# Tuning a nanobody against a Sulfurimonas TOBE domain protein

The target is a TOBE domain-containing protein from Sulfurimonas sp., possibly just one domain of it. The site combines strands and loops with a short helix near the C-terminus. The binder is a 118-residue nanobody. All structures and binding changes here are computational predictions, unconfirmed by measurement.

Target: MNSIKTQITSISTLNNLNIIESKTHNDTLTMMSLDLPESLKKDSLVKLAIKPTNIMLAKEKIGAFSCENRLEAKIINIEKGELLCSITVEYLQSTLEAIITLNAANSMQLKVNEDITLLIKASDIYIKEILSAGELL

Starting nanobody: QVQLQESGGGLVQPGGSLRLSCIASGRTSGTVVMGWFRQVPGKERTFVSGIIWVNGEAYYVNSVKGRFTISRDRAKNTVYLQMNSLKPEDTAVYYCAASTLDSDDAYWGQGTQVTVSS

The predicted pose of the binder on its target:
Amino acid sequence: MNSIKTQITSISTLNNLNIIESKTHNDTLTMMSLDLPESLKKDSLVKLAIKPTNIMLAKEKIGAFSCENRLEAKIINIEKGELLCSITVEYLQSTLEAIITLNAANSMQLKVNEDITLLIKASDIYIKEILSAGELL
Amino acid sequence: QVQLQESGGGLVQPGGSLRLSCIASGRTSGTVVMGWFRQVPGKERTFVSGIIWVNGEAYYVNSVKGRFTISRDRAKNTVYLQMNSLKPEDTAVYYCAASTLDSDDAYWGQGTQVTVSS
């Protein structure tokens, strides 16, 4: 399970739907949720979670996609299995894993040290943990 | 990526005051929380106080509420801990810590000794 530390910058709620924006050092992330911790507020420090199978990879700049979260990373490891491929990337000082089919990995001709764009849907991100000031460690 | 340097520790009598400072240098633009921990020999570091960098919201362990005040100067990348009404049980090495958006690990200073003794 991937984890990214972010700080909440805005929360917009209509009925049970919440649209949350947060930031890393480099990027703004958008999250869509029907279930939100009651203590979450602007400026909260959180760990976001993303399943490895929910990360798409793109090699080229692309046009308009509804996928709002686009993170620039570098491939640091590629492990090819029989049906699946695990791509380990470095984003900021964190390590993230994407799992795609072997056929997709071969078709893209992915290579270690290559720059890559992570595409993550707003609905595929959830809050794993709200960090208190004491949980800096 | 981030270096922290504490200062302001020393020896003080019970009831006295000290002001700790911690200056952050290096890649500090992603800082989200800074704070203070303390450690007594033979025990683990424990949380004392923290401050949310962007809005100044302060947090304290119950044993120091009303006696300690954390503050920050964003322009100087510096956090302060004003320690009043010091007690012998406040004796410890005080460490500055910082959390940034670009790393999962906290950054730590080397510590400054505070000794409260009659």
């Amino acid at each position: 399970m991937n984890s990214i530390k972010t700080q909440i910058t805005s929360i917009s709620t209509l009925n049970n739907l919440n649209i949350i924006e947060s930031k890393t050092h480099n990027d703004t992330l958008t999250m869509m949720s029907l279930d939100l911790p009651e203590s979450l507020k602007k400026d909260s420090l959180v760990k976001l979670a993303i399943k490895p199978t929910n990360i798409m990879l793109a090699k080229e700049k692309i046009g308009a996609f509804s996928c709002e979260n686009r993170l620039e990373a570098k491939i640091i490891n590629i492990e090819k299995g029989e049906l699946l491929c695990s791509i380990t990337v470095e984003y900021l000082q964190s390590t993230l894993e994407a799992i795609i089919t072997l056929n997709a990995a071969n078709s893209m001709q992915l290579k270690v040290n290559e720059d890559i764009t992570l595409l993550i849907k707003a609905s595929d991100i959830y809050i794993k943990e709200i960090l208190s000031a004491g949980e800096l460690l | 990526q981030v270096q922290l340097q504490e200062s302001g520790g020393g020896l003080v009598q019970p009831g006295g005051s000290l002001r700790l400072s911690c200056i952050a240098s290096g890649r500090t633009s992603g800082t989200v929380v800074m704070g203070w921990f303390r450690q007594v020999p033979g025990k683990e570091r424990t949380f004392v106080s923290g401050i949310i960098w962007v809005n100044g919201e302060a947090y304290y362990v119950n044993s120091v509420k009303g006696r300690f005040t954390i503050s920050r100067d964003r322009a100087k990348n510096t956090v302060y801990l004003q320690m009043n009404s010091l007690k012998p049980e406040d004796t410890a090495v005080y460490y500055c810590a910082a959390s940034t958006l670009d790393s999962d690990d906290a950054y730590w200073g080397q510590g400054t000794q505070v000794t409260v003794s009659s």

Numbering is sequential along each chain, without an antibody scheme. Initially, CDR1 touches target Q7, L45, A133 and L136, and CDR2 reaches target K41, D43 and A133. CDR3 lies against target K5, T6, K23 to H25, Q93, L136 and L137, while framework F37 and F47 meet the target's C-terminal end.

Each step makes replacements in the nanobody and is compared with the parent sequence, the best design so far.

## Step 1: Y59D + S103Q

Y59 in CDR2 rests on target A133. S103 in CDR3 hydrogen-bonds to target Q93 and, through its backbone, to target K5. Computationally, the binder carrying Y59D + S103Q binds more favorably than the parent sequence, and both replacements carry forward.

D59 has no stable contact. Q103 keeps the backbone bond and still lies against target Q93, but without the hydrogen bond to it. These contacts do not explain the gain.

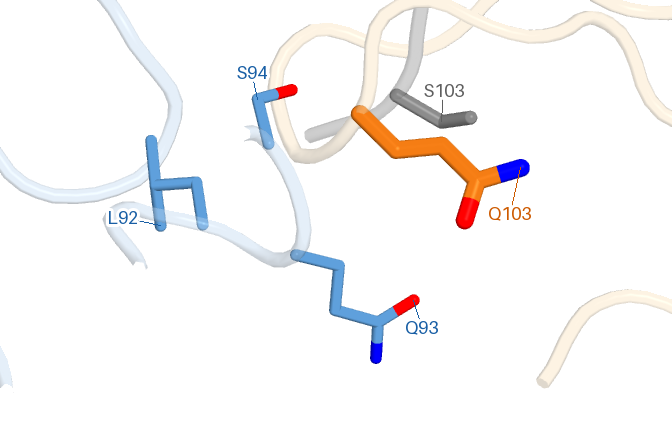
S103Q beside target L92, Q93 and S94, with the old side chain gray, the new one orange and target residues blue. Each close-up shows one of several predicted models, with close polar atoms joined by dashes; the discussion ignores those that don't recur across predictions.

## Step 2: G35K + G50F + D104Y

G35 in CDR1 grazes target L137, G50 in CDR2 grazes target A133, and D104 in CDR3 brushes target K5 and S94. With G35K + G50F + D104Y, predicted binding is much poorer, so the parent sequence stays.

The model cannot place this variant reliably. Large side chains at two glycines probably crowd the target's C-terminal end, though no single replacement can be blamed.

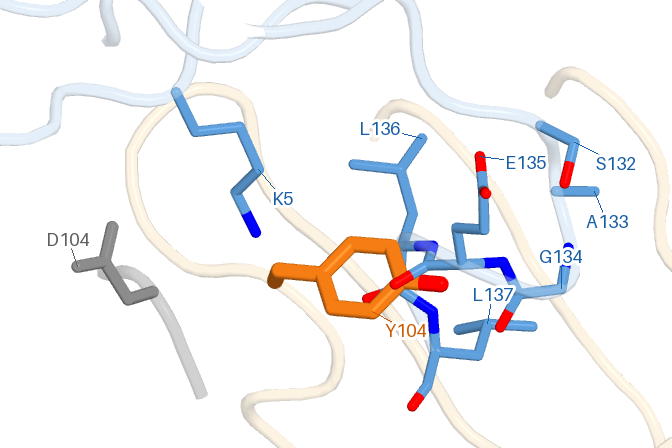
D104Y overlaid on the parent's pose, with target K5 and S132 to L137.

## Step 3: V33I + L101V + D102N

V33 in CDR1 contacts target A133, L136 and L137. In CDR3, L101 lies across target T6, K23, T24 and H25, and D102 also touches that histidine. V33I + L101V + D102N is predicted to weaken binding greatly and is discarded.

No dependable bound structure emerges. Although the replacements are conservative, valine's shorter reach or isoleucine's extra bulk could spoil a close fit.

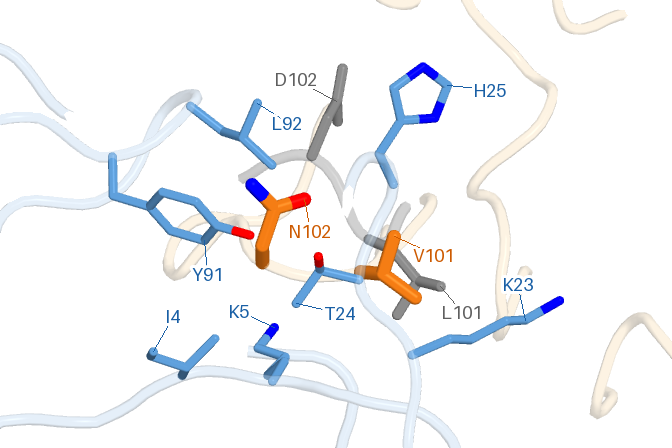
L101V and D102N among target I4, K5, K23 to H25, Y91 and L92.

## Step 4: A97Y

A97, at the base of CDR3, makes only glancing contact with target L137. The expectation is that A97Y weakens binding sharply, and the parent sequence is retained.

The variant's position on the target is uncertain. One inference is that the ring cannot be accommodated among its neighbors in this sequence.

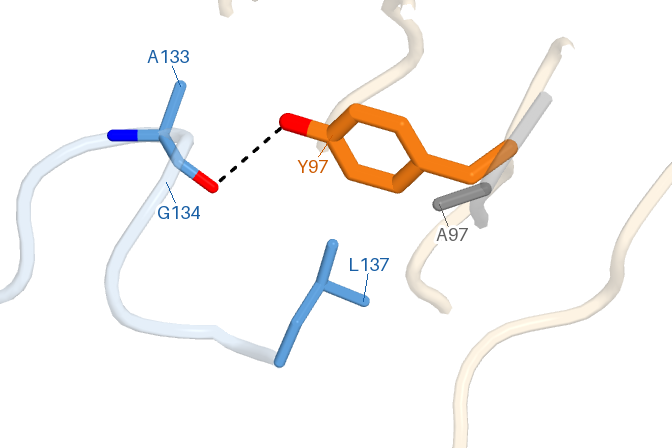
A97Y near target A133, G134 and L137.

## Step 5: E57R + L101Q

E57 in CDR2 forms a salt bridge with target K41, and L101 covers target T6 and K23 to H25. Computationally, the binder carrying E57R + L101Q compares very unfavorably with the parent sequence and is dropped.

There is no trustworthy complex to inspect. Arginine would put a positive charge opposite the target's lysine, and glutamine would make a packing side chain polar. Either could account for the loss.

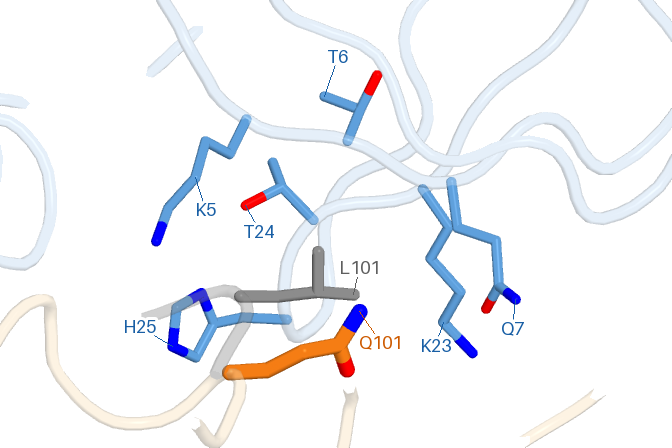
L101Q with target K5 to Q7 and K23 to H25.

## Step 6: W53L

W53 in CDR2 has no lasting contact with the target. If W53L is made, predicted binding is much better, and the variant becomes the parent sequence.

L53 makes no lasting contact either, but its surroundings shift. Binder V33 and I52 take over target L45 from V32, and D59 gains a hydrogen bond to target S132. Binder S99 and T100 lose their hydrogen bonds to target K5. Removing the bulky ring may let the loops settle differently, an indirect effect.

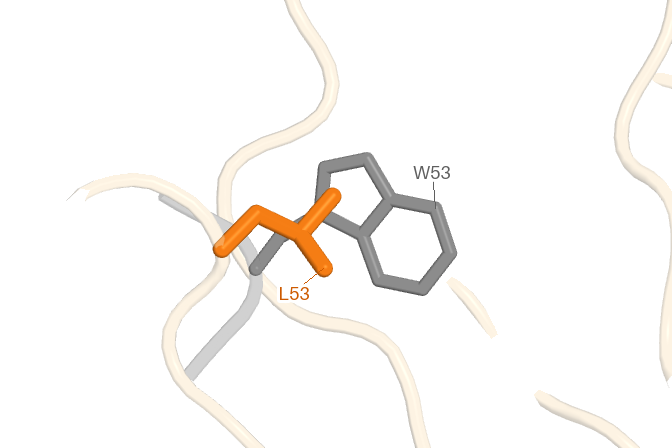
W53L, with no target residue near enough to draw.

## Step 7: G56A

G56 in CDR2 also lacks a stable target contact. G56A is predicted to weaken binding and is not kept.

A56 stays clear of the target, and binder V32 regains target L45, so the contacts offer no explanation. Glycine may permit a turn that suits this version of the loop.

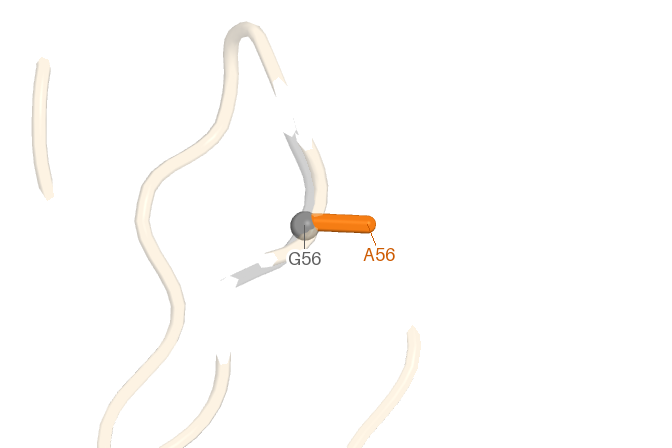
G56A, with no target residue within drawing range.

## Step 8: G50A + A97Y + S99A

G50 skims target A133, while A97 and S99 in CDR3 rest against target L137 and L136, respectively. The expectation is that G50A + A97Y + S99A strengthens binding, and all three enter the parent sequence.

A50 now sits against target A133, and Y97 and A99 keep their leucine partners. Binder I52 adds target A133 and D59 bonds to the backbone of target G134, while V33 loses target L45 and L137. Nonpolar surface plausibly suits this patch of alanine and leucines. A97Y fared badly alone in step 4, so its accommodation here may depend on its companions or on W53L.

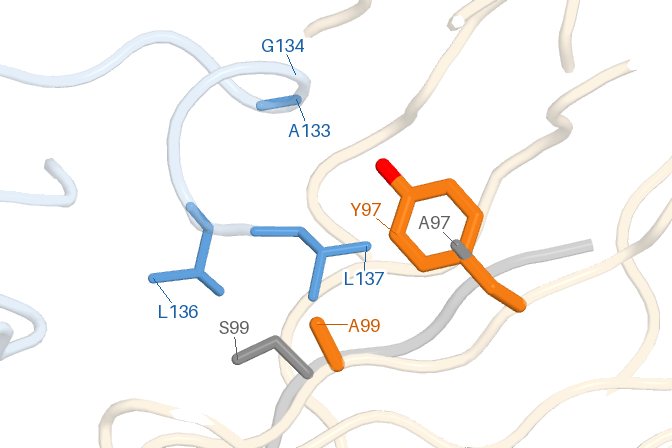
A97Y and S99A beside target A133, G134, L136 and L137.

## Step 9: Y97S + L101A + Q103P

Y97 contacts target L137. L101 lies on target T6, K23 and T24 and shares a backbone hydrogen bond with target H25. Q103 touches target I4, K5, L92 and S94 and bonds to that lysine's backbone. Computationally, the binder carrying Y97S + L101A + Q103P binds far less favorably, and the parent sequence stands.

No convincing pose is found. Two large side chains shrink, and proline restricts the backbone and cannot donate a hydrogen bond, so CDR3 probably loses several supports together.

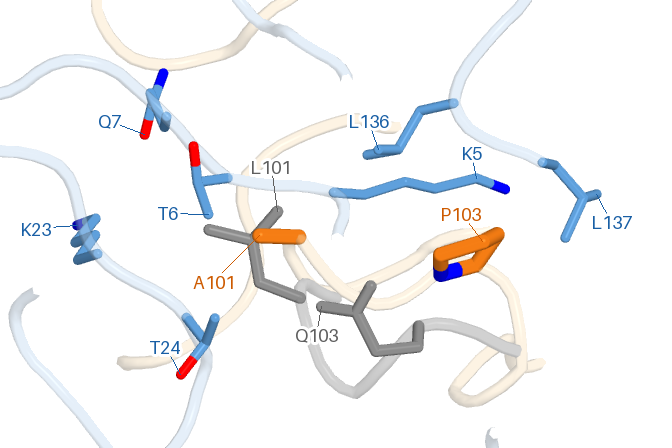
Q103P and L101A overlaid on the parent's pose, with target K5 to Q7, K23, T24, L136 and L137.

## Step 10: A50R + D59N + D104A

A50 meets target A133, D59 hydrogen-bonds to target S132 and the G134 backbone, and D104 has no persistent partner. With A50R + D59N + D104A, modelled binding is far poorer, so the set is discarded.

The complex cannot be predicted with confidence. Arginine may be too large for position 50, echoing phenylalanine in step 2. Losing aspartate's charge could also weaken the bonds at the start of the target's helix.

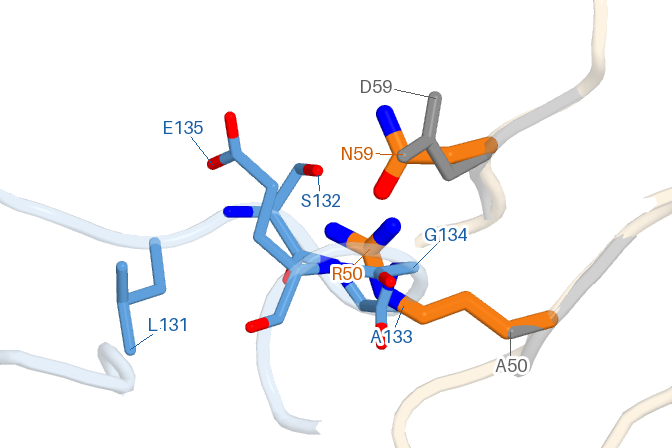
A50R and D59N overlaid on the parent's pose, with target L131 to E135.

## Step 11: A50S

A50 presses its methyl group against target A133. A50S is predicted to leave binding about the same, and the parent sequence keeps alanine.

S50 preserves that contact and adds hydrogen bonds to the backbone of target A133 and G134. Their benefit may be offset by the cost of taking a hydroxyl out of water.

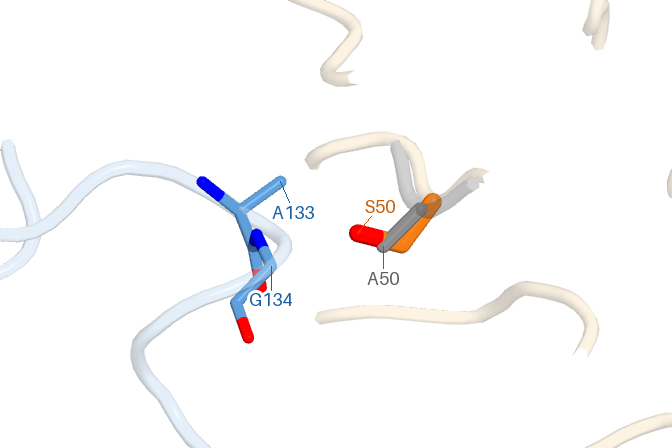
A50S next to target A133 and G134.

## Step 12: D102N

D102 lies against target H25. The expectation is that D102N weakens binding, and it is not carried forward.

N102 only brushes target H25, L92 and Q93. Binder L101 loses target K23 and its backbone bond to target H25, and Q103 loses target I4. The loop appears to loosen without gaining a firm contact in return.

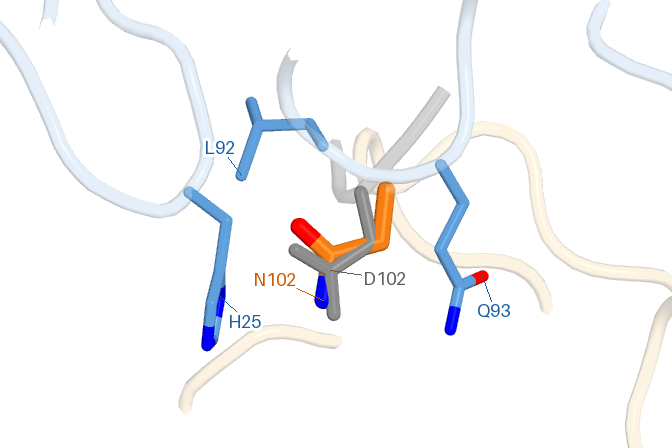
D102N near target H25, L92 and Q93.

## Step 13: V54A + G56A + D102Y

V54 in CDR2 touches target D43, G56 has no regular partner, and D102 rests on target H25. Computationally, the binder carrying V54A + G56A + D102Y compares favorably and becomes the parent sequence.

A54 keeps target D43, now joined by binder N55, while A56 remains out of contact. Y102 spans target H25 and L92, the backbone of binder D104 bonds to target Q93, and binder V32 returns to target L45. L101 and Q103 lose the same contacts as in step 12, but here the ring may compensate, suggesting that position 102 needs packing more than charge. No replacement can take sole credit, and G56A, unfavorable alone, may simply be carried along.

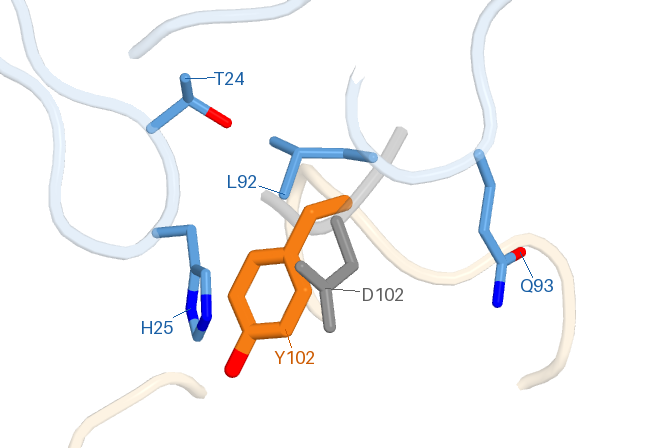
D102Y with target T24, H25, L92 and Q93.

## Step 14: I51E + T100W + L101N

I51 in CDR2 grazes target A133, T100 in CDR3 grazes target L136, and L101 covers target K5, T6, Q7 and T24. If I51E + T100W + L101N is made, predicted binding is much poorer, so the parent sequence remains.

E51 is still marginal, W100 reaches target H25, and N101 merely brushes that histidine. Binder A99 slips from target L136 to L137, and D104 loses its bond to target Q93. The tryptophan seems unable to make up for leucine's lost coverage of the strands.

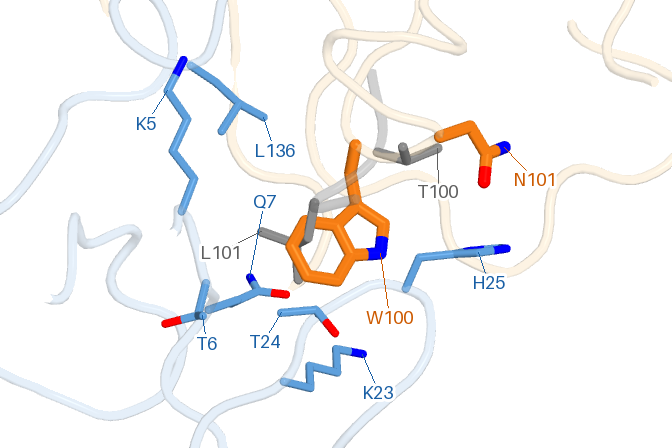
L101N and T100W with target K5 to Q7, K23 to H25 and L136, the old binder overlaid on the new pose.

## Step 15: A54V + Y97D + L101I

A54 touches target D43, Y97 meets target L137, and L101 spans target K5 to Q7 and T24. A54V + Y97D + L101I is predicted to weaken binding severely and is dropped.

V54 retains target D43, but D97 hardly reaches target L137. I101 contacts target K5 and L136, leaving T6, Q7 and T24. Binder V33, A50 and A99 pick up target L137, while D104 loses its bond to target Q93. A charge beside the target's leucine and the different branching at 101 are both plausible costs.

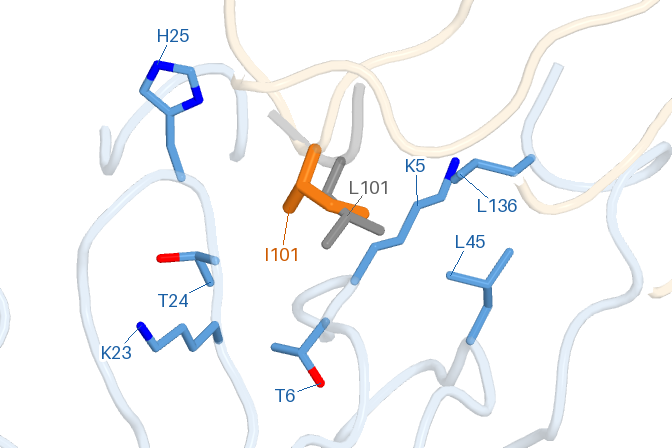
L101I among target K5, T6, K23 to H25, L45 and L136.

## The best design and what the target favors

The best design comes from step 13 and carries G50A + W53L + V54A + G56A + Y59D + A97Y + S99A + D102Y + S103Q. It is predicted to bind much better than the start, with a confidently modelled interface.

Final nanobody: QVQLQESGGGLVQPGGSLRLSCIASGRTSGTVVMGWFRQVPGKERTFVSAIILANAEADYVNSVKGRFTISRDRAKNTVYLQMNSLKPEDTAVYYCYAATLYQDDAYWGQGTQVTVSS

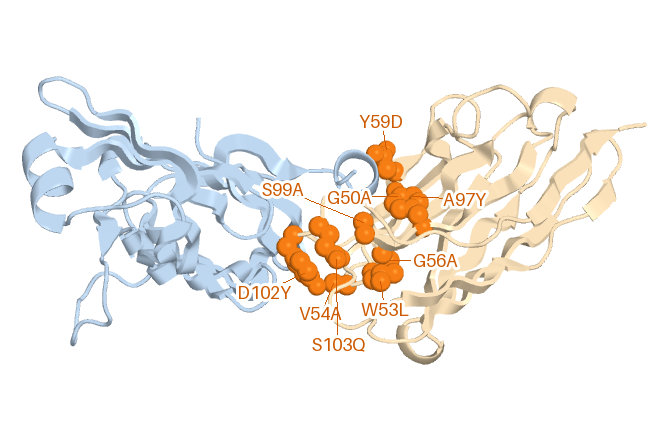
The final complex, with the target pale blue, the binder pale orange and side chains that differ from the start as orange spheres.

The predictions favor largely nonpolar cover for target A133, G134, L136 and L137, supplied by binder V33, F37, F47, A50, I52, Y97, A99 and A106. Position 50 suits a small side chain, with alanine and serine comparable. Tyrosine at 97 fits only in some contexts. Binder V32 and I52 also cover target L45.

Along the target's strands, they favor leucine at 101. Every variant replacing it fares far worse, although each includes other replacements. Next door, the best design puts an aromatic ring at 102 against target H25 and L92.

The favored polar contacts are binder E57 with target K41, D59 with target S132 and G134, and the D104 backbone with target Q93. Away from direct contact, leucine at 53 is strongly preferred to tryptophan.

The predictions disfavor asparagine at 102 and, on its own, alanine at 56. Less certainly, since the evidence comes from combined replacements, they argue against bulk at 35 or 50, a positive charge at 57, a small polar or acidic side chain at 97, and proline at 103.